# A nanobody against a YopX domain protein

The target was the YopX protein domain-containing protein from the Parcubacteria group.

Target sequence: MSSMIYEDQEKNRTFILVWDGINFTGKPIDLLVEANGQRNLVGKINSKEELEQGREFDYQGQKIFVQHKKVFLFIKELFLSVDGTKISGRSL

Starting nanobody, numbered sequentially along the chain: QVQLVESGGGSVQAGGSLRLSCAASGSLTDSTAVGWYRQAPGKQRELVAAITGGSRTDYADFVKGRFTISRDNAKNTVYLQMNSLKPEDTAVYYCKAVIYDRRTGLIKEDYWGQGTQVTVSS

All structures were computed, and each effect on binding was judged from a model's assessment of the interface rather than measured.

## The surface around target F72

The first candidate combined G35W in CDR1 with T57D in CDR2, and predicted affinity held steady. W35 reached target V71, while D57 only grazed target F72. Contacts with F72 shifted from binder A33 and L47 to T52 and D58, suggesting that the surface rearranged without net benefit. The starting design remained the reference, the best design so far.

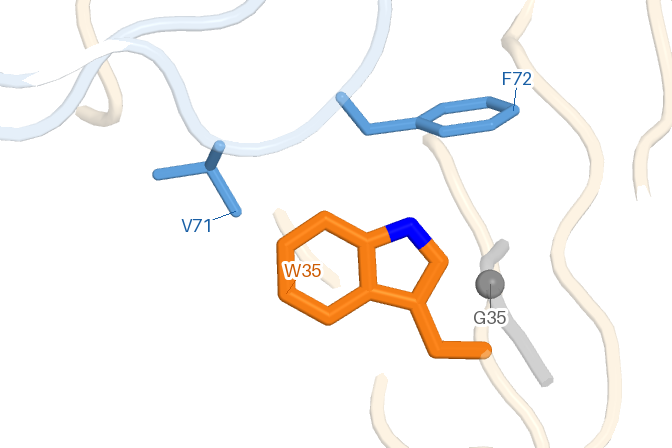
G35W near target V71 and F72, with the old side chain gray, the new one orange and target residues blue. In every panel, a dashed line is a polar contact in that particular model; the text goes by what most predictions agree on, which may be fewer bonds.

A33V in CDR1 with V98E in CDR3 brought a large predicted loss. Both original residues had rested against target F72, and V98 also against target I75. The candidate could not be placed reliably, but crowding the ring or burying a carboxylate among hydrophobic groups were plausible causes.

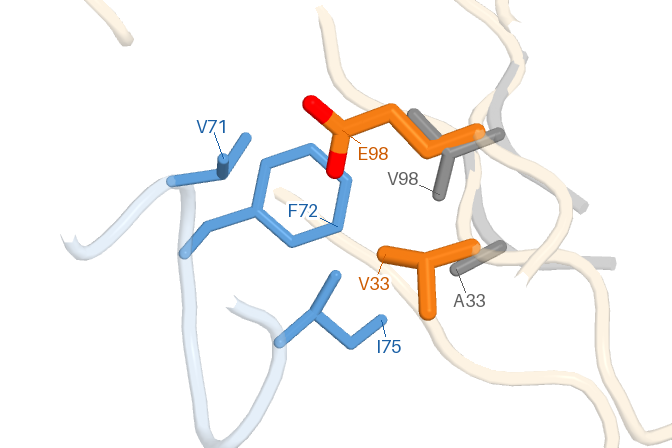
A33V and V98E, superimposed on the earlier design's pose, with target V71, F72 and I75.

## CDR3 and the target's C-terminal loop

With D110E in CDR3, predicted affinity rose, and the candidate became the reference. Like the aspartate, the glutamate formed a salt bridge with target K86 and lay near the negative charge of target E77. Its extra methylene apparently supplied the reach for a new hydrogen bond to target S88, outweighing a lost contact between binder V98 and target F72.

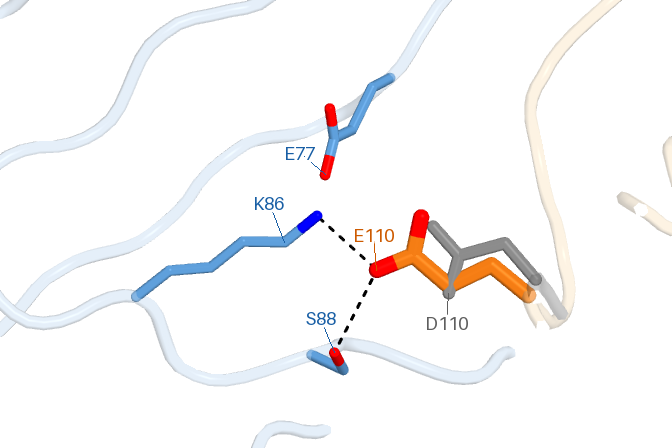
D110E with target E77, K86 and S88.

The nearby change K108R was predicted to be neutral and was not kept. Both residues hydrogen-bonded to target S91 from backbone to backbone, an interaction that needs no particular side chain.

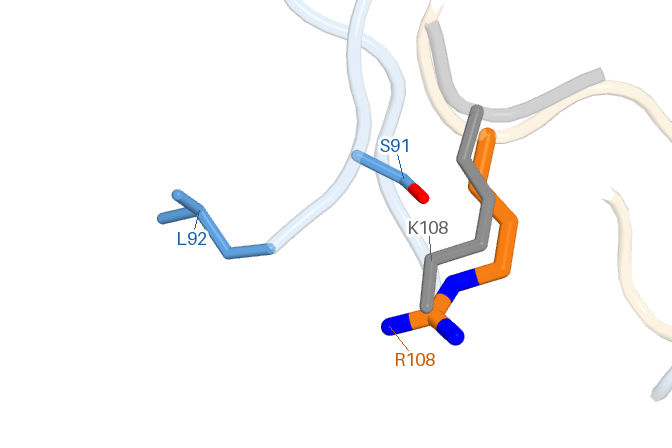
K108R beside target S91 and L92.

## CDR1, CDR2 and the target's hydrophobic turn

V34T in CDR1 scored level with the reference, which stayed in place. The valine had only brushed target F72 and the similarly shaped threonine made no consistent contact, so little of the interface was at stake.

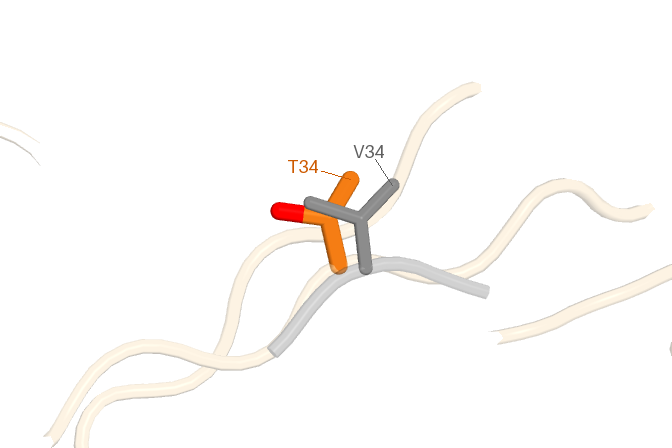
V34T, with no target residue close enough to draw.

Pairing G35R in CDR1 with R56H in CDR2 was predicted to be severely damaging. Both original residues had only marginal contacts in the reference, and the candidate yielded no trustworthy binding geometry. Since tryptophan had been tolerated at position 35, charge beside target F72 seemed a likelier problem than bulk, although R56H could have contributed.

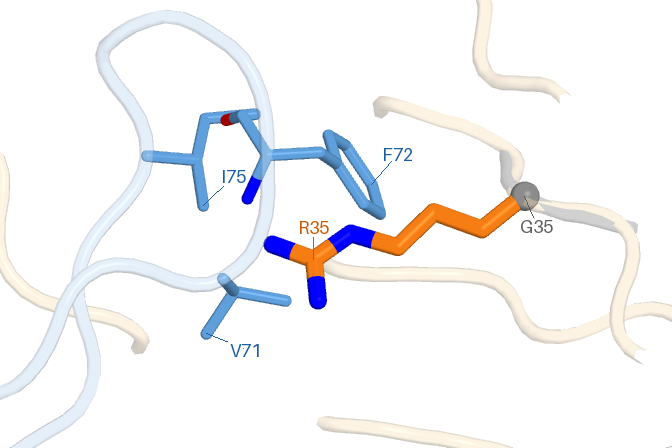
G35R, overlaid on the earlier design's pose, with target V71, F72 and I75.

T52A in CDR2 and E109T in CDR3 together gave a predicted gain, and both were carried forward. Alanine kept the threonine's contact with target F74, while binder Y37 regained contact with target F72 and binder A50 met target L73. Position 109 still only skimmed target G89 and R90. The smaller residue at 52 may have let the turn settle closer, but neither change was tested alone.

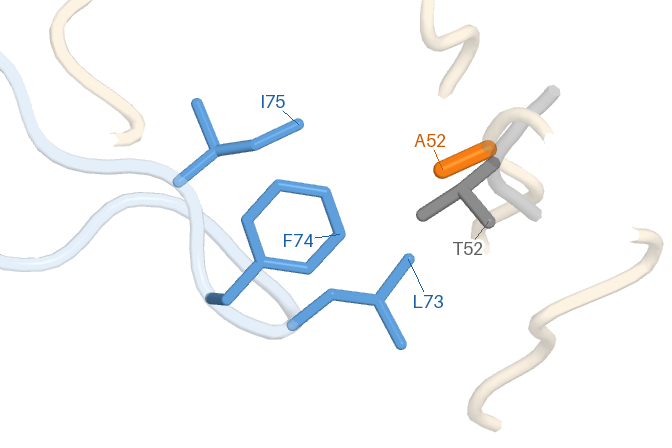
T52A with target L73, F74 and I75.

## CDR3 along the target strand

The candidate carrying I107A and K108R in CDR3 scored above the reference and replaced it. A107 retained the backbone hydrogen bond to target K76 and the contact with E77, but gave up the isoleucine's packing against V71, I75 and K76. R108 kept the backbone bond to target S91 without the lysine's packing. Binder V98 also lost target I75, and binder L106 lost target M4. These losses did not explain the gain, though the earlier neutrality of K108R pointed toward I107A or the combination.

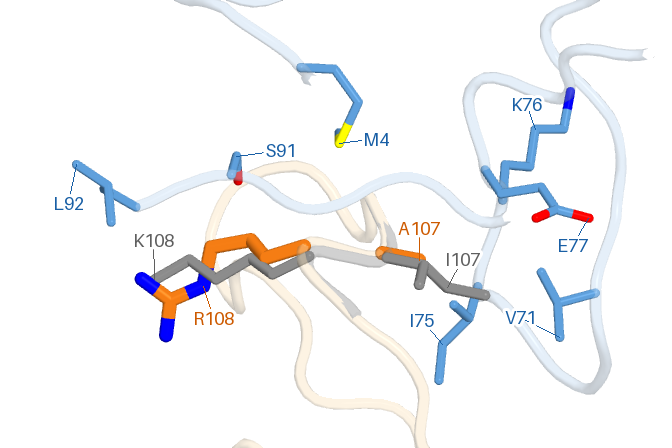
I107A and K108R with target V71, I75, K76, E77 and S91.

Predicted affinity fell when A107G and R108G removed both side chains. The backbone bond to target K76 survived, but the packing on target E77 and the bond to target S91 disappeared. Consecutive glycines probably left the loop too flexible to hold both backbone pairings.

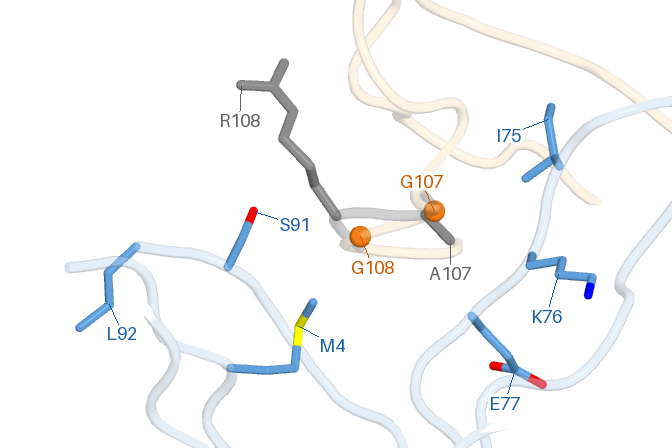
A107G and R108G with target K76, E77 and S91.

L106F, a single change in CDR3, produced a predicted loss. The leucine had nestled against target W19, E77 and L78; phenylalanine kept W19 and L78, added M4 and F24, and lost E77. The rigid ring may have fitted this pocket less comfortably than a branched aliphatic chain, despite its wider reach.

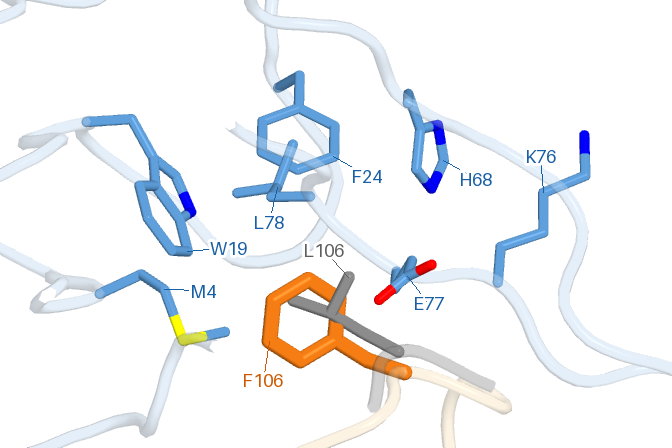
L106F among target M4, W19, F24, E77 and L78.

The combination of L106K and R108K scored below the reference. K106 exchanged the leucine's packing for a hydrogen bond to the backbone of target I22, whereas K108 preserved the bond to target S91. The likely cost was the vacated hydrophobic pocket, which a polar contact did not repay.

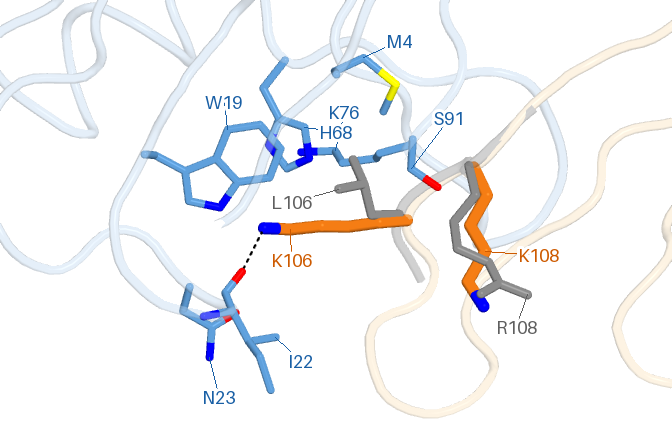
L106K and R108K with target W19, I22 and S91.

R56L in CDR2 with L106H in CDR3 was predicted to be damaging. L56 lay against target F74 as the arginine had, but H106 met target F24 in place of W19, E77 and L78. Although the changes were not separated, the result again suggested that the pocket preferred leucine, which the reference retained.

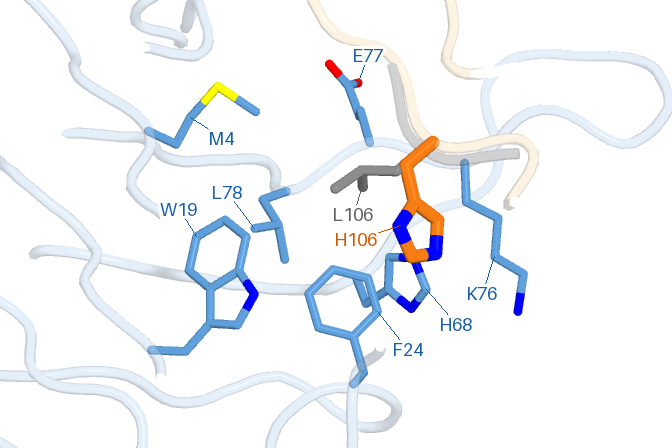
L106H with target W19, F24, E77 and L78.

## The flanks of the turn and the contact with target S91

A52I in CDR2 together with R108K in CDR3 lowered predicted affinity. Where alanine had touched only target F74, isoleucine spread across F72, L73, F74 and I75, but binder A50 lost L73 and binder V98 lost F72. K108 kept its backbone bond to target S91 and added packing there. The bulkier residue at 52 may have wedged the turn away from its other partners.

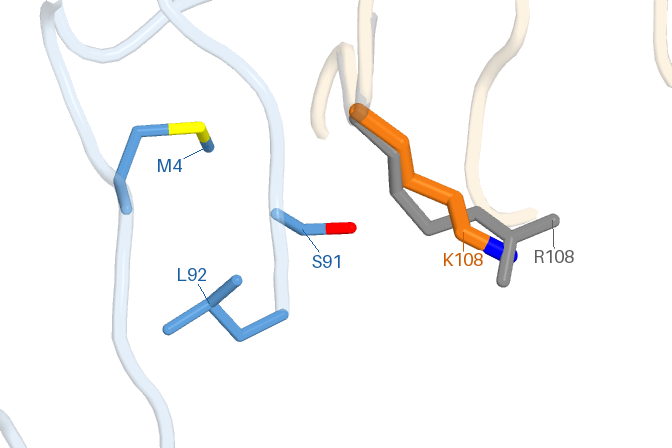
R108K with target M4, S91 and L92.

G105Y in CDR3 was predicted to be tolerated, leaving the reference unchanged. The tyrosine preserved the backbone bond to target K76 and leaned on target F74, while binder R108 gained a hydrogen bond to target S91. There was evidently room for a ring, but the added contacts brought no clear advantage.

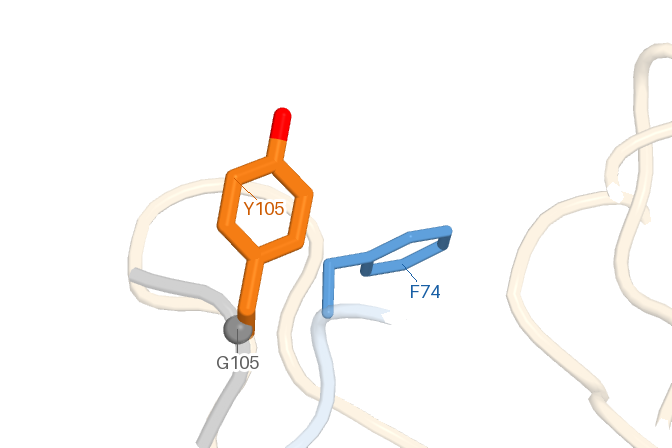
G105Y beside target F74.

Predicted affinity fell steeply with A33F in CDR1 and T57F in CDR2. A33 had sat directly against target F72, whereas T57 had scarcely reached target L73. No dependable model of the complex emerged, but a ring at 33 would plausibly compete for the space that F72 occupied.

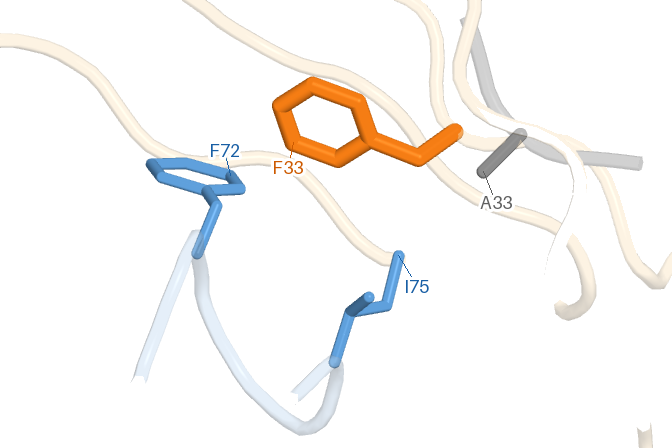
A33F with target F72 and I75.

I51F and T57F, both in CDR2, made no appreciable predicted difference and were not adopted. Both positions stayed at the fringe of target L73, apparently with space to spare. The tolerance of T57F here implicated A33F in the preceding loss.

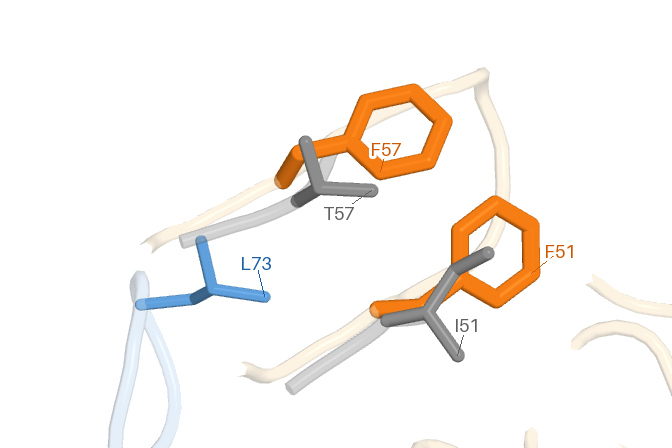
I51F and T57F near target L73.

The CDR2 change D58L scored about the same as the reference and was left behind. Leucine contacted target L73 just as aspartate had, while binder A50 lost its contact with that residue. Any benefit from the more hydrophobic partner may have been cancelled by this exchange.

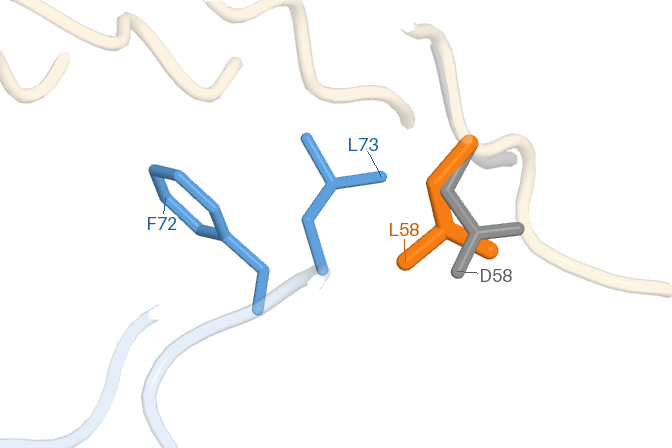
D58L with target F72 and L73.

A52E in CDR2 and R108N in CDR3 resulted in a predicted loss. N108 maintained the backbone bond to target S91 and also packed against it. E52 touched target L73 as well as F74, placing a larger, charged group against two hydrophobic side chains. That seemed the likelier cost, though losing the arginine could also have mattered.

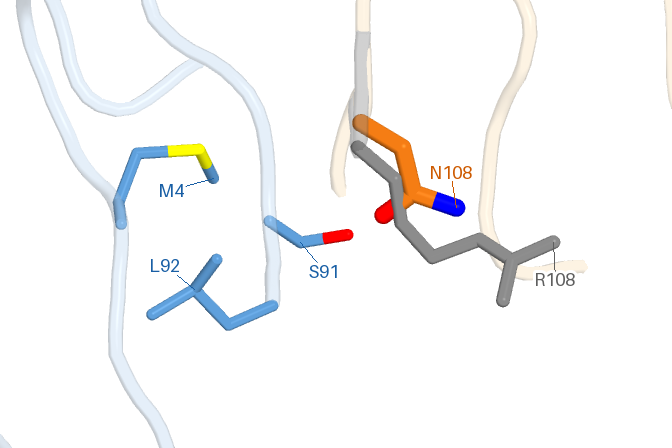
R108N with target M4, S91 and L92.

## The interface as a whole

The best design carried T52A, I107A, K108R, E109T and D110E. It scored far above the starting nanobody, and its interface was predicted with confidence.

Final sequence: QVQLVESGGGSVQAGGSLRLSCAASGSLTDSTAVGWYRQAPGKQRELVAAIAGGSRTDYADFVKGRFTISRDNAKNTVYLQMNSLKPEDTAVYYCKAVIYDRRTGLARTEYWGQGTQVTVSS

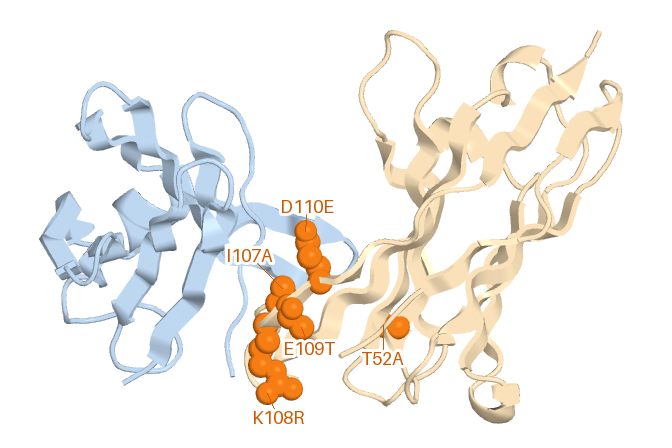
The final complex, with the target pale blue, the binder pale orange and side chains that differ from the start as orange spheres.

The predictions favored a binder that cradled the target's hydrophobic turn while leaving it room. Binder A33, Y37, L47, A50 and V98 surrounded target F72; A50 and D58 met target L73; and A52, R56 and Y100 met target F74. Small residues appeared best at 33 and 52, and a nonpolar one at 98, although that evidence came from paired changes.

In CDR3, they favored backbone hydrogen bonds from positions 105 and 107 to target K76 and from 108 to target S91, with alanine sufficient at 107. Leucine was the preferred residue at 106, against target W19 and L78, and glutamate at 110 had the length to engage both target K86 and S88.

The changes to avoid, by the same predictions, were added bulk at 33 or 52, charge at 35, 52 or 98, aromatic or polar replacements for L106, and paired glycines at 107 and 108. A side chain that touched more of the target was not reliably better than a smaller one that fitted.